# Side-chain replacements in a nanobody against a QdtA cupin domain

The surface this nanobody covers is made of a strand near the target's N terminus, a strand from the middle of its chain, and the adjoining loops, where exposed backbone and hydrophobic side chains lie among acidic ones. The target is a sugar 3,4-ketoisomerase QdtA cupin domain-containing protein from Cytophagales. All structures and binding outcomes here are predictions, untested by experiment.

Target sequence: MNHPEPHLLSFKQINNVEGVLISTQDEKGLPFTAKRVFWVMNTTPNSERGGHAHHTTQELMTVLRGTVRIDTETAQGTESFLLDAPTMGLYIPPYCWIKVFPTPDAILCCMASTVYDEADYLRDYPAFKHVIHQQATSK

Starting nanobody (VHH): DVQLQASGGGSVQAGGSLRLSCVASQNLDDLAAMGWYRQVPGSQRERVALIYGDRVQYAGSVEGRFTISRDNAKNSIYLQMNNLKPEDSAVYYCRADLFGSYWGQGTQVTVSS

Backbone model:
């Protein structure tokens, strides 16, 4: 379990007369090979999304339009992040509980290190707290 | 591995100013997200300022009083802290996010009333 804590990443941006290109790629701004990419859009105002952690999946989340607040919790503590530009992403390790608060106009893009597998989700907060407590005390 | 060295803390009276500096051991250029955090005993660390690319974010409690800046030629970021208040007293840490998080050693800021 040698994953870094939740942290920000920046993406390269290229501007020209025809528009803006923002990119990430394996080994140069993406800390894992992406096996799944998905978008979330047209969210209900003031709704909370997330409410889970993963056993093995790493994620990188960015906002293509709008803003999103992401509250994270790991064995090492909690931190809140505000994504307000598409050049800014949040790395989310395994065993990181997230709550996601997008603006209604937000378009979220998430890259994940695994294909979808419901067995990899940890959706019960007490169970999550039990697991991260064991991580904090175990060798 | 990136090493960060923070400095510039000290004691000032309320209303005073301090400038914190953080020097990285290597060139991080604009790809790193860098910031200043503070911690008082018994509390979690609080991010007070963040710089990424040409953008900045501030905690509401310091907005208008603190200014973060970056000098890529010196591998450094700074925090200009003006109109300091007793509640700004804390250990201040710099942090760089680039394929992981790297923390500097803390520098104490003490603001007396």
């Amino acid at each position: 379990m040698n994953h870094p804590e939740p942290h920000l990443l920046s993406f390269k941006q290229i501007n020209n007369v025809e528009g803006v290109l923002i990119s990430t790629q394996d080994e140069k701004g993406l800390p894992f090979t992406a096996k799944r990419v998905f978008w979330v859009m047209n969210t209900t105002p003031n709704s909370e999304r997330g409410g889970h952690a993963h056993h093995t999946t790493q994620e990188l989340m960015t906002v293509l339009r709008g803003t999103v607040r992401i509250d994270t919790e790991t064995a090492q503590g909690t931190e809140s992040f505000l994504l307000d530009a598409p050049t800014m992403g949040l790395y989310i390790p395994p065993y990181c509980w997230i709550k996601v608060f997008p603006t209604p106009d937000a378009i979220l893009c998430c890259m994940a290190s695994t294909v979808y597998d419901e067995a990899d989700y940890l959706r019960d907060y007490p169970a999550f707290k039990h697991v991260i407590h064991q991580q904090a005390t175990s060798k | 591995d990136v090493q960060l060295q923070a400095s510039g803390g000290g004691s000032v009276q309320a209303g005073g100013s301090l400038r914190l500096s953080c020097v990285a051991s290597q060139n991080l250029d604009d790809l790193a997200a860098m910031g200043w955090y503070r911690q008082v005993p018994g509390s979690q660390r609080e991010r007070v300022a963040l710089i990424y690319g040409d953008r900045v974010q501030y905690a509401g409690s310091v907005e208008g009083r603190f200014t973060i800046s970056r000098d890529n030629a010196k591998n450094s970021i700074y925090l200009q802290m003006n109109n300091l208040k007793p509640e700004d007293s804390a250990v201040y840490y710099c942090r760089a996010d680039l394929f992981g998080s790297y923390w500097g050693q803390g520098t104490q800021v003490t603001v007396s009333s």

Residues are numbered sequentially along each chain, so the nanobody's numbers do not follow an antibody scheme. At the start, its Tyr37, Arg47 and Arg95 converge on the target's Glu79. CDR2 lies against target Leu82, Asp84, Ala85 and Met88, while parts of all three CDRs meet the N-terminal strand around His7 and Leu8.

## 1. Ala33 to His

Replacing the binder's Ala33 with His ranks worse than the starting design. This CDR1 alanine rests its methyl group on the target's Leu8. With histidine, the complex has no reliably predicted arrangement, so its contacts cannot be read. A polar ring may simply be too large for the space.

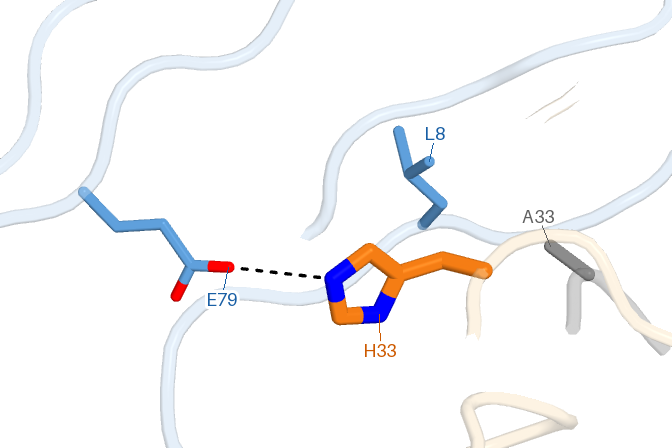
Ala33 to His near target Leu8 and Glu79, with the old side chain gray, the new one orange and target residues blue. Here and below, any dashes link polar atoms that lie close in one sampled model; the text follows the consensus of the predictions, so the two can differ.

## 2. Ala33 to Glu

Glutamate at the same position is computed to be unfavorable. The alanine's contact with target Leu8 again gives way to an uncertain binding mode. A plausible reason is that glutamate adds both length and a charge that a leucine cannot compensate.

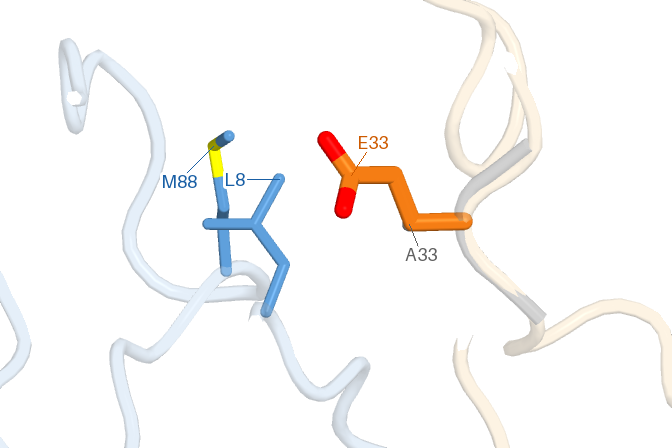
Ala33 to Glu near target Leu8 and Met88, with the variant laid onto the earlier design's pose.

## 3. Asp97 to Glu

Changing Asp97 to Glu in CDR3 makes predicted binding weaker. The aspartate lies against target His7 and hydrogen-bonds to the backbone of Leu8, whereas the glutamate variant cannot be placed with confidence. Since the charge is unchanged, reach is the likely issue: an extra methylene could carry the carboxylate past its backbone partner.

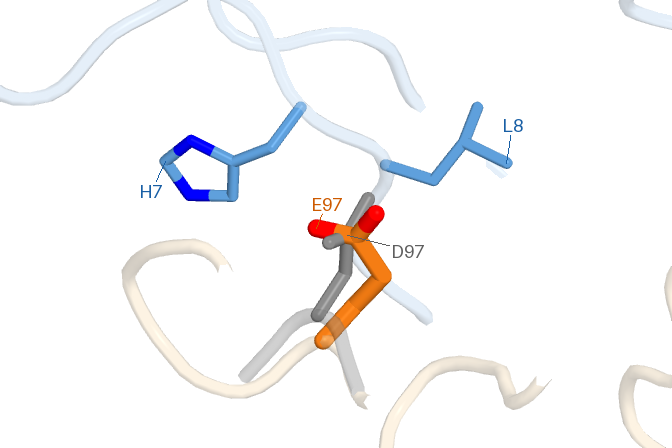
Asp97 to Glu, shown with target His7 and Leu8.

## 4. Asp30 to Tyr

With Asp30 changed to Tyr in CDR1, the design ranks about level with the start. The aspartate only grazes target Ser10, and the tyrosine finds no lasting partner, although the binder's Ala32 picks up a contact with target Leu9. This position seems peripheral, and the starting sequence remains the best design so far.

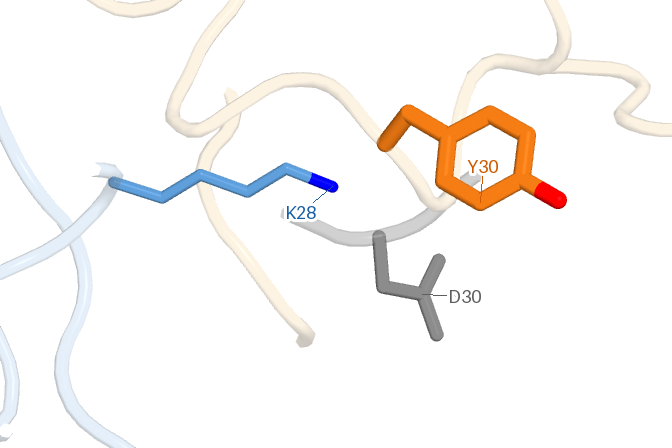
Asp30 to Tyr near target Lys28, with the old binder laid onto the new pose.

## 5. Tyr52 to Arg

The Tyr52 to Arg variant, altered in CDR2, is expected to be a weaker binder. Tyrosine hydrogen-bonds to target Asp84 and packs against Met88. Arginine could in principle pair with that aspartate, but no dependable pose emerges. A flexible, charged chain is probably a poor substitute for a rigid ring with a polar tip.

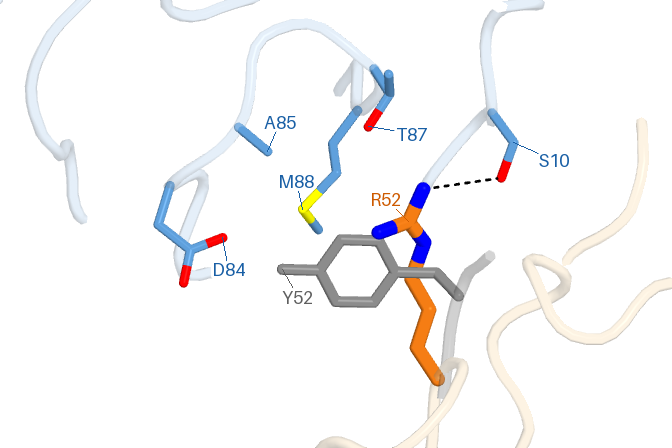
Tyr52 to Arg among target Ser10, Asp84, Ala85, Thr87 and Met88.

## 6. Ser101 to Ala

Replacing Ser101 with Ala in CDR3 scores far above the starting design. Serine merely brushes target Pro6 and His7, while alanine settles against Glu5. The binder's Ala32 and Phe99 also gain contacts with target Leu9 and Lys28, respectively. Removing a hydroxyl may let the loop sit close to the target without the cost of stripping water from a polar group. Ala101 is carried forward in the best design so far.

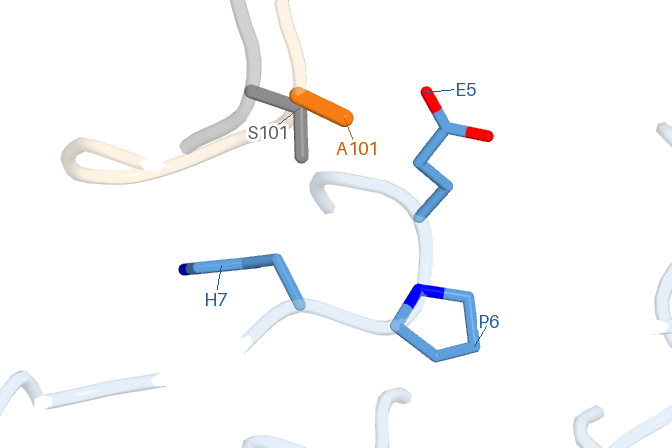
Ser101 to Ala beside target Glu5, Pro6 and His7.

## 7. Gly100 to Ala

Next door, Gly100 to Ala ranks far worse than the Ala101 design. The glycine's backbone hydrogen-bonds to target His7. Alanine loses that bond and leans on Pro4 instead, and the binder's Ala32 comes off target Leu9. Glycine permits backbone angles and close approaches that other residues do not, so even a methyl group may push this loop out of position.

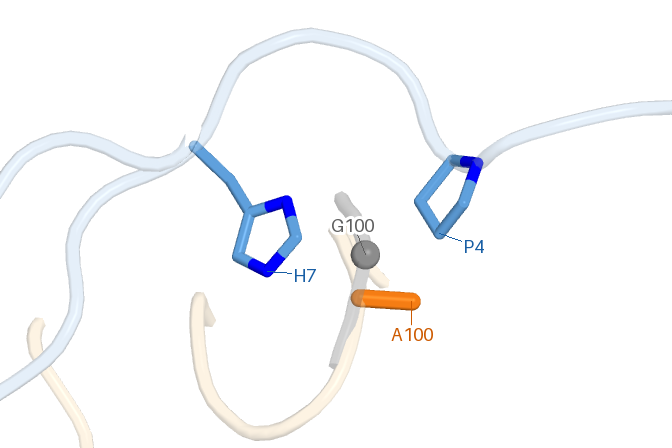
Gly100 to Ala, shown with target Pro4 and His7.

## 8. Leu98 to Gly

Leu98 to Gly, also in CDR3, is computed to be favorable against the best design so far. Leucine has no consistent contact with the target, and glycine only skims His7, Leu8 and Leu9. The binder also loses the Gln57 hydrogen bond to target Asp84 and the Phe99 contact with Lys28.

These contacts do not explain the gain, though a more flexible loop might fit the strand more easily. The design with Gly98 and Ala101 becomes the new reference.

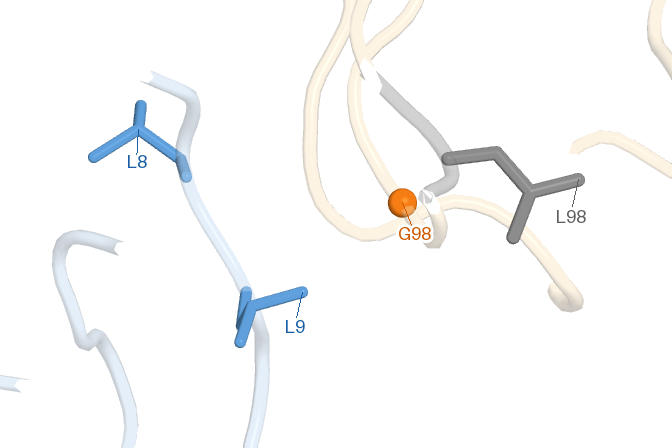
Leu98 to Gly near target Leu8 and Leu9.

## 9. Ala33 to Val

On that background, Ala33 to Val leaves predicted binding much weaker. Valine extends alanine's contact with target Leu8 to Leu9 and Ser10. The binder's Leu31, Arg47 and Gln57 gain contacts too, but its Ala32 leaves target Leu9 and Ser10, and its Tyr37 stops packing against Glu79.

The branched side chain seems to make room by displacing its neighbors. Taken with histidine and glutamate, this suggests a limit on size that applies even to a hydrophobic residue.

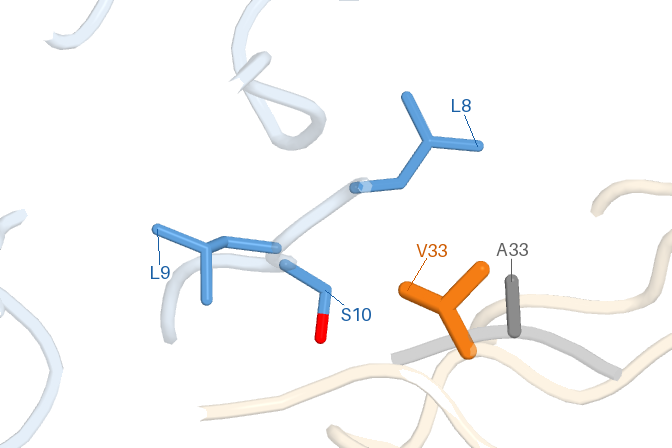
Ala33 to Val against target Leu8, Leu9 and Ser10.

## 10. Tyr52 to Ala

Tyr52 to Ala scores below the best design so far. The tyrosine now packs against both Asp84 and Met88 of the target, as well as hydrogen-bonding to Asp84. Alanine keeps no regular contact, presumably because it is too short to reach either residue.

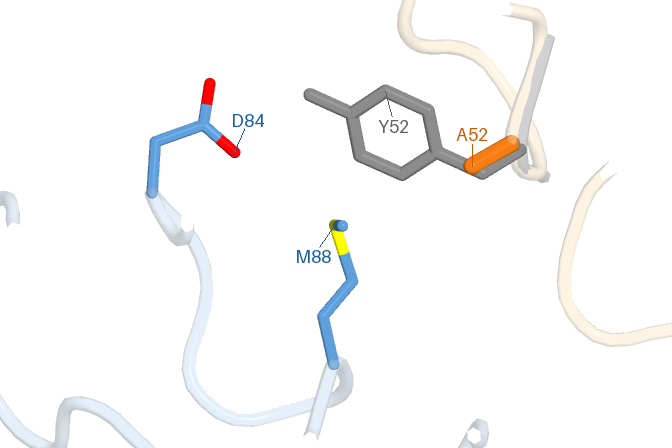
Tyr52 to Ala, shown with target Asp84 and Met88.

## 11. Tyr52 to Ser

Serine in place of Tyr52 also ranks worse. It retains a hydroxyl but makes no bond to target Asp84 and only just reaches Met88. Elsewhere, the binder's Ala32, Phe99 and Trp103 gain contacts, while its Ala33 leaves target Leu8 and its Gln44 loses hydrogen bonds to Thr78. The results at position 52 suggest that the ring matters both for packing and for holding the hydroxyl in place.

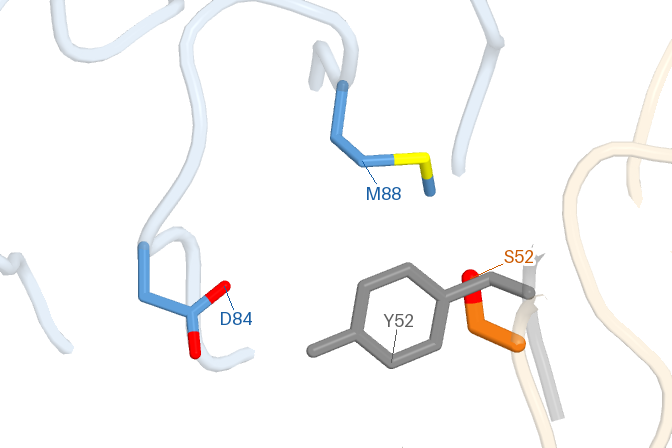
Tyr52 to Ser, shown with target Asp84 and Met88.

## 12. Arg55 to Ile

Changing Arg55 to Ile in CDR2 gives what is expected to be a much weaker binder. In the best design so far, this arginine forms a salt bridge with target Asp84 and lies against Ala85. Isoleucine keeps only a glancing contact with Ala85. The loss of charge pairing is the likeliest cause.

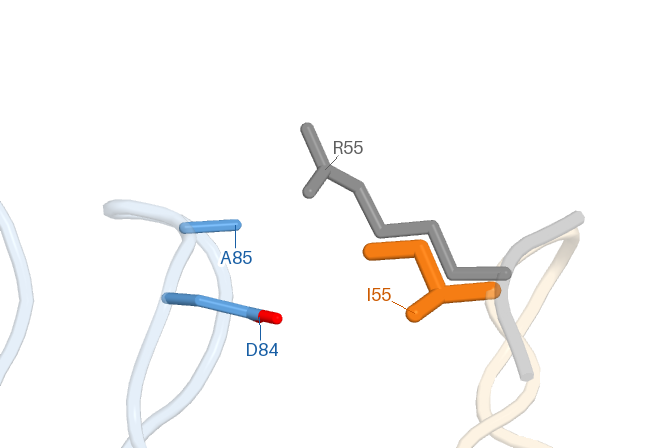
Arg55 to Ile beside target Asp84 and Ala85.

## 13. Arg55 to Gly

Arg55 to Gly is computed to be unfavorable. Both the salt bridge to target Asp84 and the packing on Ala85 disappear, although the binder's Gln57 regains its hydrogen bond to Asp84. That partial compensation may be why the drop is smaller than with isoleucine.

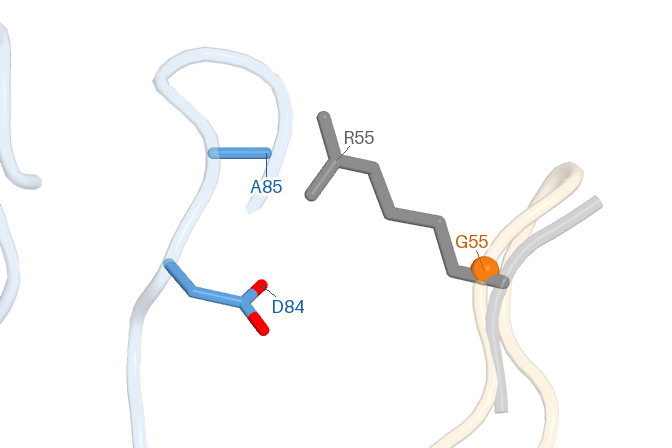
Arg55 to Gly beside target Asp84 and Ala85.

## 14. Ala101 to Ser

Returning Ala101 to Ser, with Gly98 still present, scores far below the best design so far. Like alanine, serine packs against target Glu5, and it even adds a hydrogen bond to that residue's backbone, so the contacts alone do not account for the decline. The bond may not repay the cost of shedding water. Alanine is preferred with either leucine or glycine at position 98.

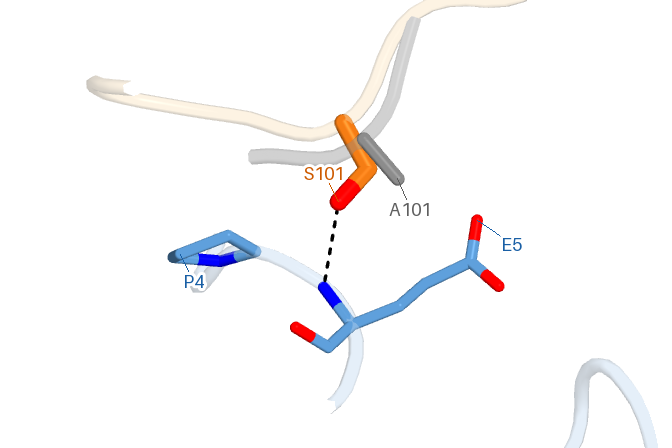
Ala101 to Ser near target Pro4 and Glu5, with the old binder laid onto the new pose.

## 15. Arg55 to Phe

With Arg55 changed to Phe, predicted binding is far weaker. The arginine's contacts with target Asp84 and Ala85 give way to a complex too uncertain to interpret. Phenylalanine cannot form a salt bridge and, like isoleucine, would put hydrophobic bulk beside a carboxylate, which appears to cost more than having no side chain.

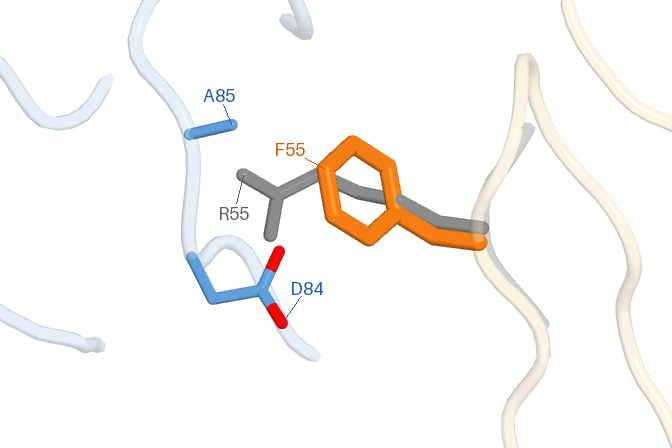
Arg55 to Phe beside target Asp84 and Ala85.

## The final design and what the target favors

The best design overall comes from trial 8 and carries Ser101 to Ala and Leu98 to Gly. It ranks far better than the start, and its interface is predicted with confidence.

Final nanobody: DVQLQASGGGSVQAGGSLRLSCVASQNLDDLAAMGWYRQVPGSQRERVALIYGDRVQYAGSVEGRFTISRDNAKNSIYLQMNNLKPEDSAVYYCRADGFGAYWGQGTQVTVSS

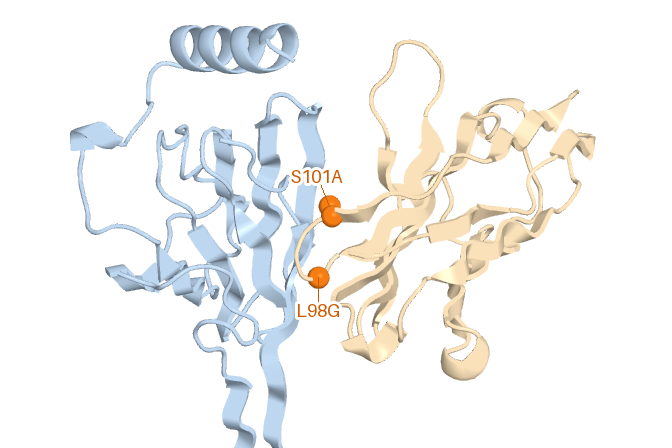
The whole final complex, with the target pale blue, the binder pale orange and side chains that differ from the start as orange spheres.

Along the target's N-terminal stretch, the predictions favor small binder residues: Ala33 against Leu8, Gly100 bonding through its backbone to His7, Ala101 against Glu5, and glycine over leucine at 98. Binder position 97 prefers the short reach of aspartate to the target's Leu8 backbone.

Around the target's acidic residues, the modelled interface relies on longer polar side chains. Binder Tyr52 spans Asp84 and Met88, and Arg55 pairs with Asp84. Binder Tyr37, Arg47 and Arg95 hold Glu79, with Gln44 and Gln57 bonding to target Thr78 and Leu82, though none of these supporting positions is tested by replacement.

The predictions argue against enlarging binder positions 33, 97 or 100, placing serine at 101, giving up the tyrosine at 52, or removing the charge at 55, especially in exchange for hydrophobic bulk. An added contact or hydrogen bond is not enough to make a replacement favorable, as Val33 and Ser101 show.